The target is a methyltransferase from Endozoicomonas, or possibly one domain of it. The site in question combines a charged helix and its adjoining loop with a neighbouring hydrophobic patch. The binder is a nanobody of 117 residues. Every structure and binding verdict here comes from computation, not from experiment.

Target sequence: MAIIDILPSNLSGNVMELGCGWGHLIPMLREKYPDNKIEFWERSPIPATFTRVVYGIDVKRKDFFDANYSNAELIICYLFPDGMKRIETDIIPQLPKGCWVLTHTFSLSGRKPVQVIKADDLYKTPVYLYQIL

Starting nanobody: DVQLVESGGGVVQPGGSLRLSCVASGYTIFRRFMGWYRQAPGKEREKVAHIIGIGFTFYADSAKGRFTISRDESKNTVYLQMNSLRPEDTAAYYCRAFDNDLAVTYWGQGTLVTVSS

A model of the two together, with the target as the first chain:
Amino acid sequence: MAIIDILPSNLSGNVMELGCGWGHLIPMLREKYPDNKIEFWERSPIPATFTRVVYGIDVKRKDFFDANYSNAELIICYLFPDGMKRIETDIIPQLPKGCWVLTHTFSLSGRKPVQVIKADDLYKTPVYLYQIL
Amino acid sequence: DVQLVESGGGVVQPGGSLRLSCVASGYTIFRRFMGWYRQAPGKEREKVAHIIGIGFTFYADSAKGRFTISRDESKNTVYLQMNSLRPEDTAAYYCRAFDNDLAVTYWGQGTLVTVSS
């Protein structure tokens, strides 16, 4: 089952990818969400520059804790455990009710996912989907 | 003023080919999202193809293997090569530009493609 299959359909609000890296999800996200603003955040200068040049999009290099989450409807993150801890303590409380959160590899502690899938790769990497209540 | 002008539509027999063009003015298409959509009578507008970045493309299942999106940045023009056309490809075809930062869509006025014997 692919990530695109579990992502919510018909979003009207903002989509945000926290830690977009080399931009491997950008084509899929533009396919799934053709009418939504998608914000891409990446602190590492080389991956961020690559992503800007290769995909022709803005990539924000600031700490994503400075972002405005008031209109967020979907958060996508793939971060190491320390980054995931910061997400849970500092960002999750800011998210609007009904906002979706998708995490790759690492789960949010203290929350039950709405859905868990194994990515279609050699390692069957877990992907977790949550909704803020 | 952003303007998208489509051309290249017409009447063609099944199995034929057409090449659509979309010339942009007031908007630089370099590396930005450009797409082709279509709307048959009585149906909703649907995506056919798009191109983004240095050449990443997407095709709807109905277009895969038959249609090719491409662009010429020197002419600020996006193309849709349509091969092996079928009667169900009959529609008005629209060029779309999307500015992600402004969350703004620009549409052309469309070009009609009719596939009939």

Residues are numbered sequentially along each chain, not by an antibody scheme. At the start, the binder's CDR1 and CDR2 loops touch both the target's charged helix, at Arg30 and Glu31, and its hydrophobic stretch from Val53 to Tyr55. CDR3 reaches target Arg30 and the loop from Pro34 to Ile38. Each design is compared with the reference, meaning the best design so far.

In what direction, if any, would changing binder Phe33 to Gln move predicted binding? Upward. The phenylalanine only rests against target Arg30, whereas glutamine hydrogen-bonds to it and to the backbone of target Pro34. Nearby, binder Tyr37 gains a hydrogen bond to target Asp35, and binder His50 gains one to the Arg30 backbone. An amide seems to make good use of this polar corner, and the design becomes the reference.

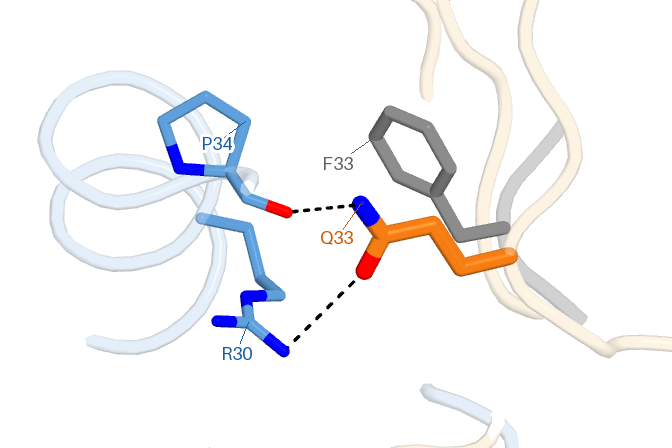
Binder Phe33 to Gln beside target Arg30 and Pro34, with the old side chain gray, the new one orange and target residues blue. Dashes in these pictures mark polar contacts in a single prediction; the text follows the consensus of the predictions, so the two can differ.

Does Asp101 to Gly make this nanobody a better binder? No, it is predicted to be a far worse one. The aspartate lies against target Asp58, so removing a like charge might look attractive. But glycine merely grazes target Lys37 and Ile38, and the binder's new hydrogen bonds to target Pro34 and Asp35 disappear. Lost packing or a looser CDR3 may outweigh any electrostatic relief.

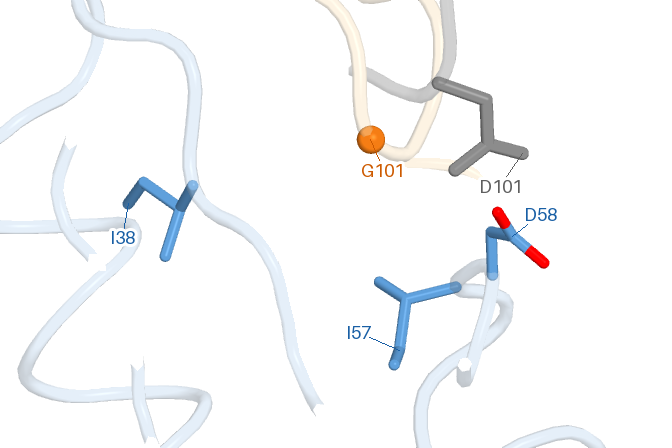
Binder Asp101 to Gly, with target Ile38, Ile57 and Asp58.

Do Arg31 to Tyr, Asp101 to Asn and Ala103 to His leave the binder's affinity intact? No, predicted affinity drops sharply. In the reference, these positions respectively bond to the backbone of target Val53 and touch target Asp58 and Lys37. The variant cannot be placed reliably on the target, so its contacts cannot tell us which substitution is responsible.

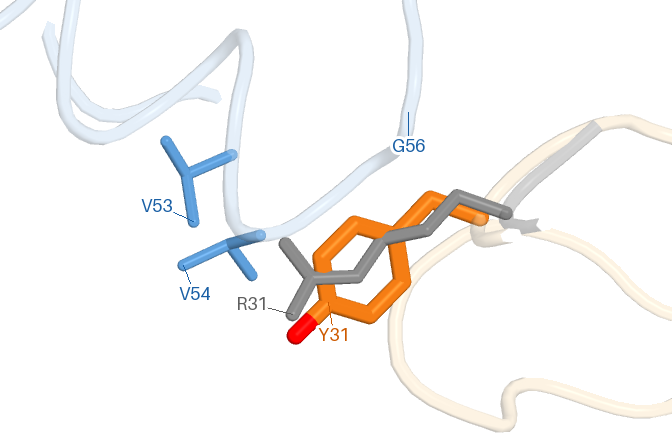
Binder Arg31 to Tyr, with target Val53, Val54 and Gly56.

Is the binder pair Ile54 to Val and Phe98 to Trp affinity-enhancing, affinity-reducing or affinity-neutral? Strongly affinity-reducing, by prediction. Ile54 normally meets target Val54 through packing and a backbone hydrogen bond, while Phe98 sits against target Asn36. The larger indole might crowd that loop, but with two changes and no dependable structure, this is a guess.

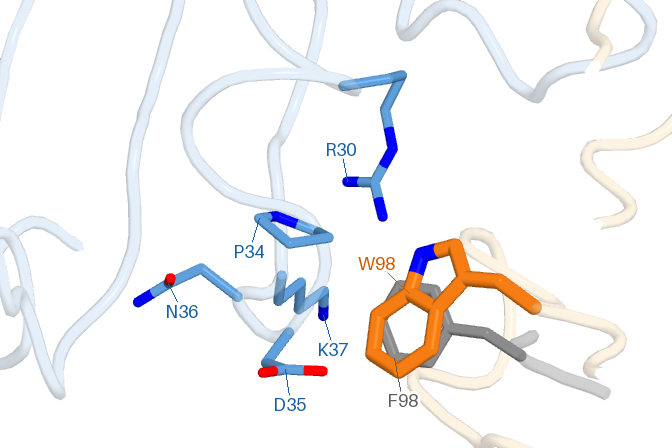
Binder Phe98 to Trp, with target Arg30 and the loop from Pro34 to Lys37.

Are binder Gly53 to Ser and Ile54 to Trp harmful or helpful to the modelled complex? Very harmful. In the reference, these neighbours form backbone hydrogen bonds with target Tyr55 and Val54, and the variant finds no convincing binding position. Backbones this close may leave little room for added bulk, though neither substitution is tested alone.

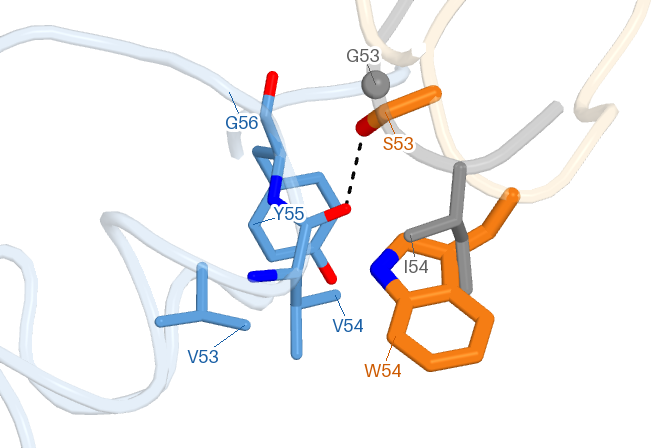
Binder Gly53 to Ser and Ile54 to Trp, with target Val53 through Gly56.

Do binder Gly53 to Pro and Asn100 to Glu leave binding intact? No, they severely impair predicted binding, and the complex becomes uncertain. Gly53 had bonded to the backbone of target Tyr55, and Asn100 to target Arg30 and the Ile38 backbone. Proline lacks a backbone NH and glutamate lacks asparagine's side-chain donor, so either could upset those bonds.

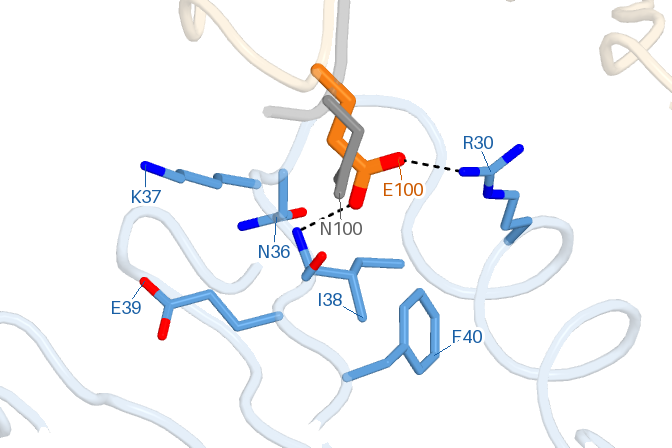
Binder Asn100 to Glu, with target Arg30 and Asn36 through Phe40.

Which way, if any, would binder Phe56 to Leu, Asn100 to Asp and Asp101 to Glu move predicted binding? Steeply downward. Leucine keeps target Val54 and Tyr55 but loses Pro27, and Glu101 has no lasting partner. Asp100 forms a salt bridge with target Arg30 while giving up the bond to the target's Ile38 backbone. Binder Arg31 and Gln33 also lose their hydrogen bonds, and the new salt bridge apparently cannot pay for all this.

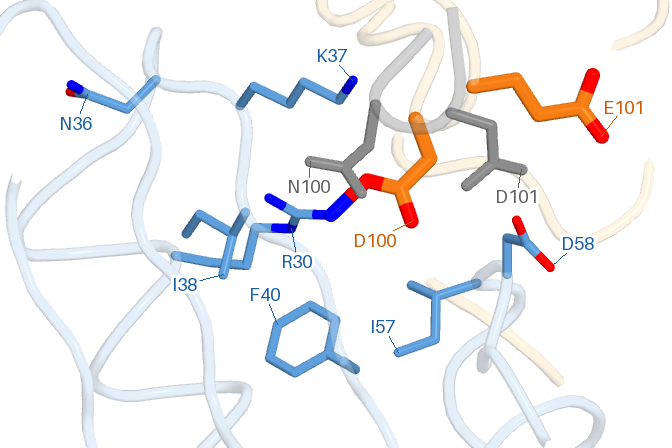
Binder Asn100 to Asp and Asp101 to Glu, with target Arg30, Ile38, Ile57 and Asp58.

Do Gln33 to Met, Ile54 to Leu and Phe58 to Tyr make the nanobody a better binder? No, it is predicted to be about the same. Methionine replaces hydrogen bonds to target Arg30 and Pro34 with packing, leucine preserves both kinds of contact with target Val54, and tyrosine still touches target Glu31. Packing may be standing in for the lost polar bonds. The reference keeps Gln33 as its only substitution.

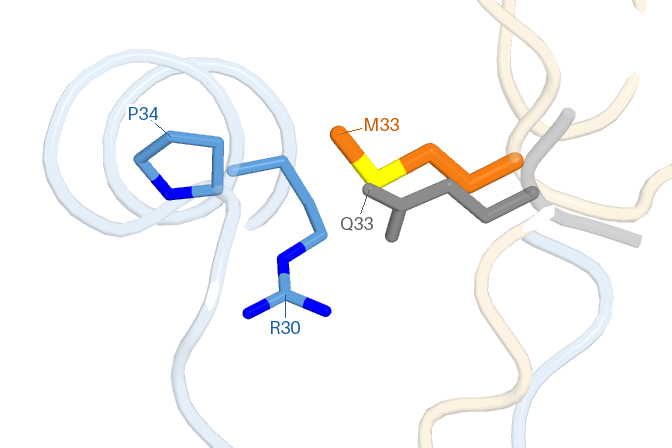
Binder Gln33 to Met, with target Arg30 and Pro34.

Does the binder's affinity survive Ile54 to Phe and Asp101 to Pro? No, computed affinity falls a long way. The original residues contact target Val54 and Asp58 respectively, and no trustworthy arrangement emerges for their replacements. A bulky ring in CDR2 or a constrained backbone in CDR3 could be the cause.

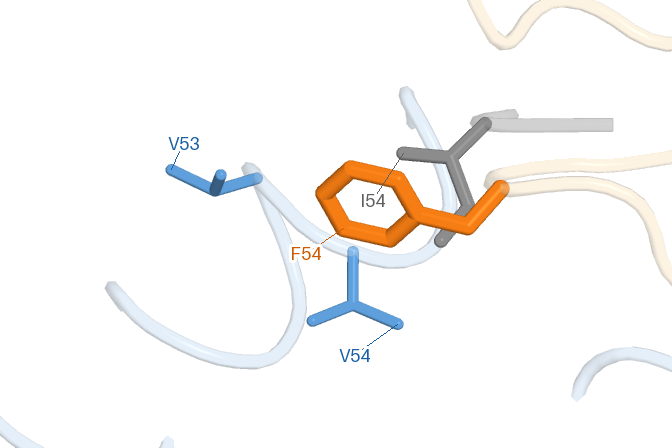
Binder Ile54 to Phe, with target Val53 and Val54.

Do binder Arg31 to Lys and Phe58 to Ala count as enhancing, reducing or neutral for predicted affinity? Enhancing. Lysine keeps the hydrogen bond to the target's Val53 backbone and adds contact with target Gly56. Alanine gives up the ring's packing on target Pro27 and only brushes Glu31, while binder His50 and Phe98 settle against target Glu31 and Arg30. Some bonds to the target's Pro34 and Asp35 are lost, so the contacts only partly explain the gain. Both substitutions join the reference.

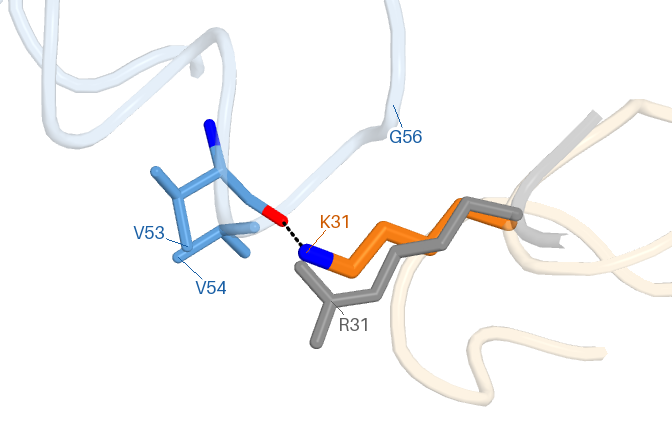
Binder Arg31 to Lys, with target Val53, Val54 and Gly56.

Do binder Lys31 to Trp, Gln33 to Tyr and Ile54 to Pro harm or help the predicted complex? They help. Tryptophan trades lysine's hydrogen bond for packing across target Phe50, Val54 and Tyr55, a natural surface for a large aromatic ring. Tyrosine lies against target Arg30 where glutamine had bonded to it. Proline loses the backbone bond to target Val54, and binder Phe56 also leaves that patch, while binder Phe30 and Arg32 move onto it. CDR1 appears to take over the patch from CDR2, and all three substitutions are carried forward.

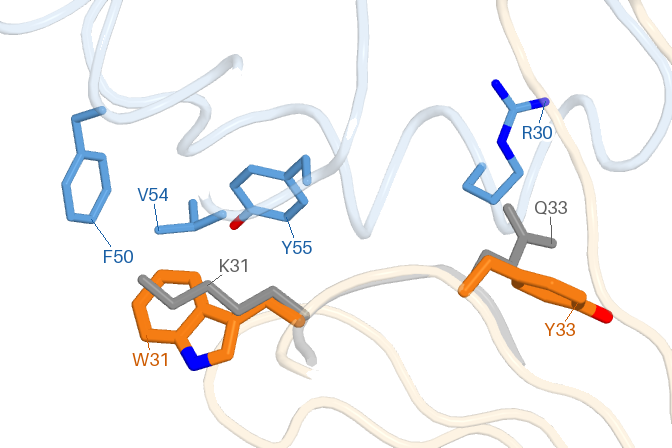
Binder Lys31 to Trp and Gln33 to Tyr, with the old binder laid onto the new pose beside target Arg30, Phe50, Val54 and Tyr55.

In what direction would binder Phe56 to Tyr shift predicted binding? Neither; it stays roughly put. Both rings lean on target Pro27, and the added hydroxyl picks up no new partner. The reference is unchanged.

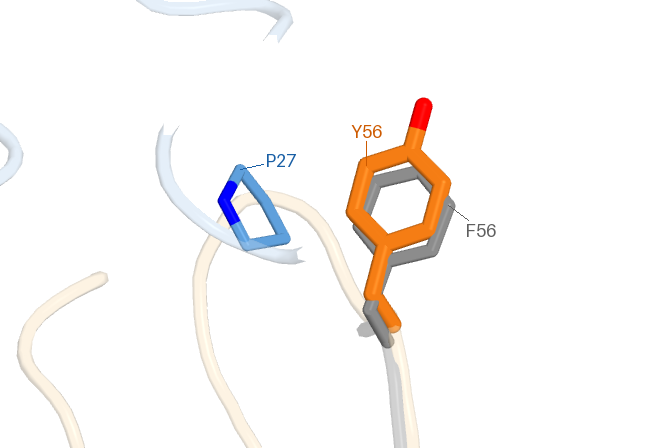
Binder Phe56 to Tyr, with target Pro27.

Does Phe98 to Leu turn the nanobody into a better binder? No, a much worse one is predicted, with no reliable placement on the target. In the reference, Phe98 spans target Arg30, Asp35 and Asn36. Leucine is also hydrophobic, so the phenyl ring's size and flat shape probably matter. That would fit the earlier loss with tryptophan, although that design carried a second change.

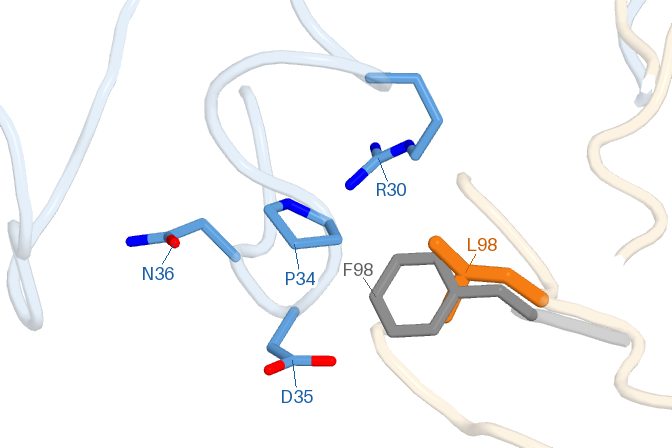
Binder Phe98 to Leu, laid onto the earlier design's pose, with target Arg30, Pro34, Asp35 and Asn36.

Do Arg32 to Leu and His50 to Arg preserve the binder's affinity? No, predicted affinity drops heavily. Arg50 turns histidine's contact with target Glu31 into a salt bridge, but Leu32 does not hold target Tyr55 and Gly56 as arginine did. The binder shifts, and its Trp31 slides off target Phe50 and Val54 toward Gly56 and Ile57. The disturbed hydrophobic packing seems to cost more than the charge pair returns.

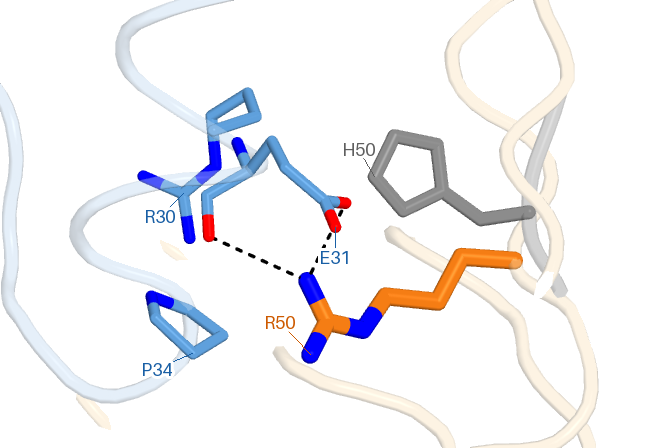
Binder His50 to Arg, with target Arg30, Glu31 and Pro34.

Is binder Asn100 to Asp, on its own, affinity-enhancing, affinity-reducing or affinity-neutral? Greatly affinity-reducing in the prediction, which yields no credible pose. Asparagine hydrogen-bonds to target Arg30 and the Ile38 backbone, and touches target Ile57. Aspartate is nearly the same shape, but its charged side chain cannot donate a hydrogen bond. A need for that donor would fit every acidic replacement tried here.

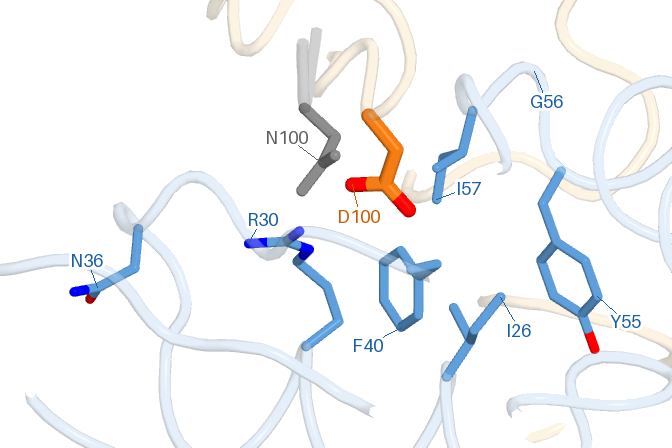
Binder Asn100 to Asp, laid onto the earlier design's pose, with target Arg30, Asn36, Phe40 and Ile57.

Are binder Trp31 to Arg and Ala103 to Ser harmful or helpful to the modelled complex? Harmful. Arginine still reaches target Val54 and Tyr55 but not Phe50, and binder Phe30 and Arg32 lose contacts on the same patch. Serine sits closer to target Lys37 and CDR2 regains some packing, evidently not enough. The missing indole is a plausible cause, though it is not isolated.

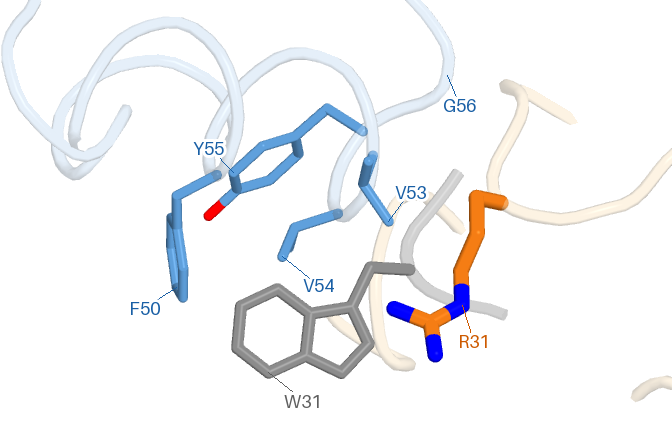
Binder Trp31 to Arg, with target Phe50, Val54 and Tyr55.

Does binder Phe30 to Trp leave binding intact? Yes, predicted binding is essentially untouched. The larger ring rests on target Val53 instead of Val54, apparently exchanging one hydrophobic contact for a similar one. The reference keeps Phe30.

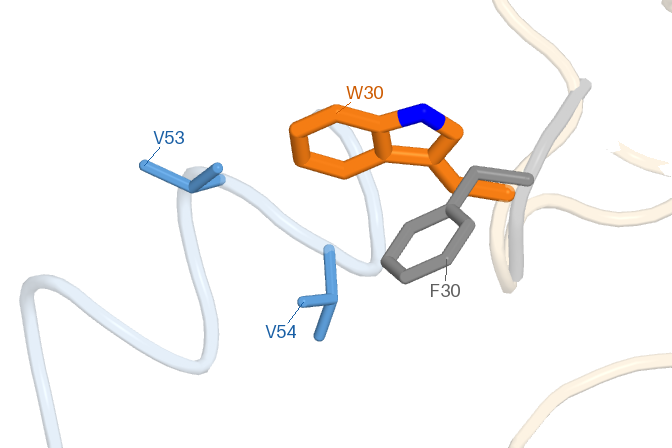
Binder Phe30 to Trp, with target Val53 and Val54.

Does binding hold up under binder Phe30 to Ser and Asp101 to Glu? No, it is predicted to suffer badly, and the binder's position is left in doubt. Serine removes the ring that covers target Val54. Glutamate lengthens a residue that, in this reference, fits against target Ile57 and Asp58 and bonds to the latter's backbone. Either change could account for the loss.

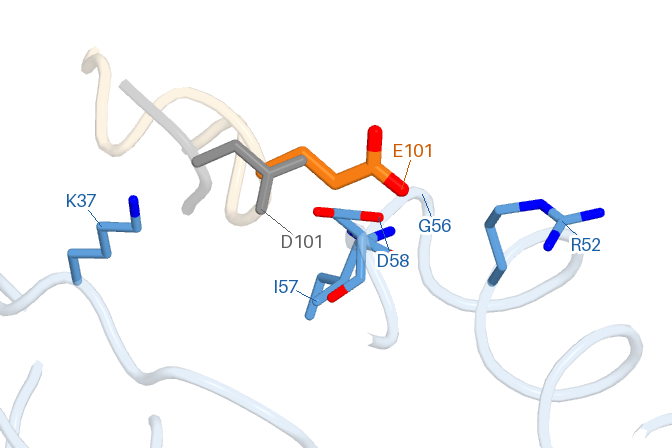
Binder Asp101 to Glu, laid onto the earlier design's pose, with target Lys37, Ile57 and Asp58.

The best design overall carries Arg31 to Trp, Phe33 to Tyr, Ile54 to Pro and Phe58 to Ala relative to the starting nanobody. It is predicted to bind far better than the start, and its interface is modelled with confidence.

Final nanobody: DVQLVESGGGVVQPGGSLRLSCVASGYTIFWRYMGWYRQAPGKEREKVAHIIGPGFTAYADSAKGRFTISRDESKNTVYLQMNSLRPEDTAAYYCRAFDNDLAVTYWGQGTLVTVSS

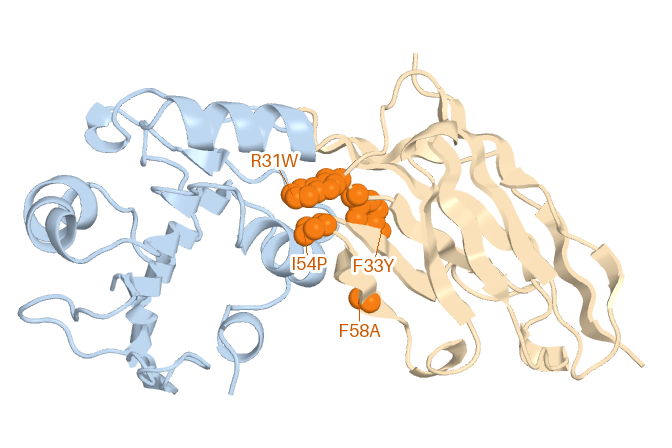
The whole final complex, with the target pale blue, the binder pale orange and side chains that differ from the start as orange spheres.

What does this target want from a binder? On its hydrophobic patch of Phe50, Val54 and Tyr55, the predictions favor broad coverage by CDR1: Trp31, flanked by an aromatic residue at 30 and by Arg32. Along the target's helix from Pro27 to Glu31, they favor packing from binder Tyr33, His50, Ile52 and either Phe or Tyr at 56. Binder position 33 accepts several chemistries, and 58 can be small.

Around the target's Arg30 and its loops, the predictions favor keeping CDR3 as it starts. That means Arg96 to pair with target Asp35, a phenyl ring at 98, a neutral amide at 100, and Asp101 against target Ile57 and Asp58. The clearest things to avoid in the binder are Leu at 98, Asp at 100 and Gly at 101, each of which greatly weakens predicted binding alone. Replacing binder Gly53 or putting an aromatic ring at 54 also looks risky, though only combined changes speak to that. A new salt bridge does not appear to be worth the loss of established packing and hydrogen bonds.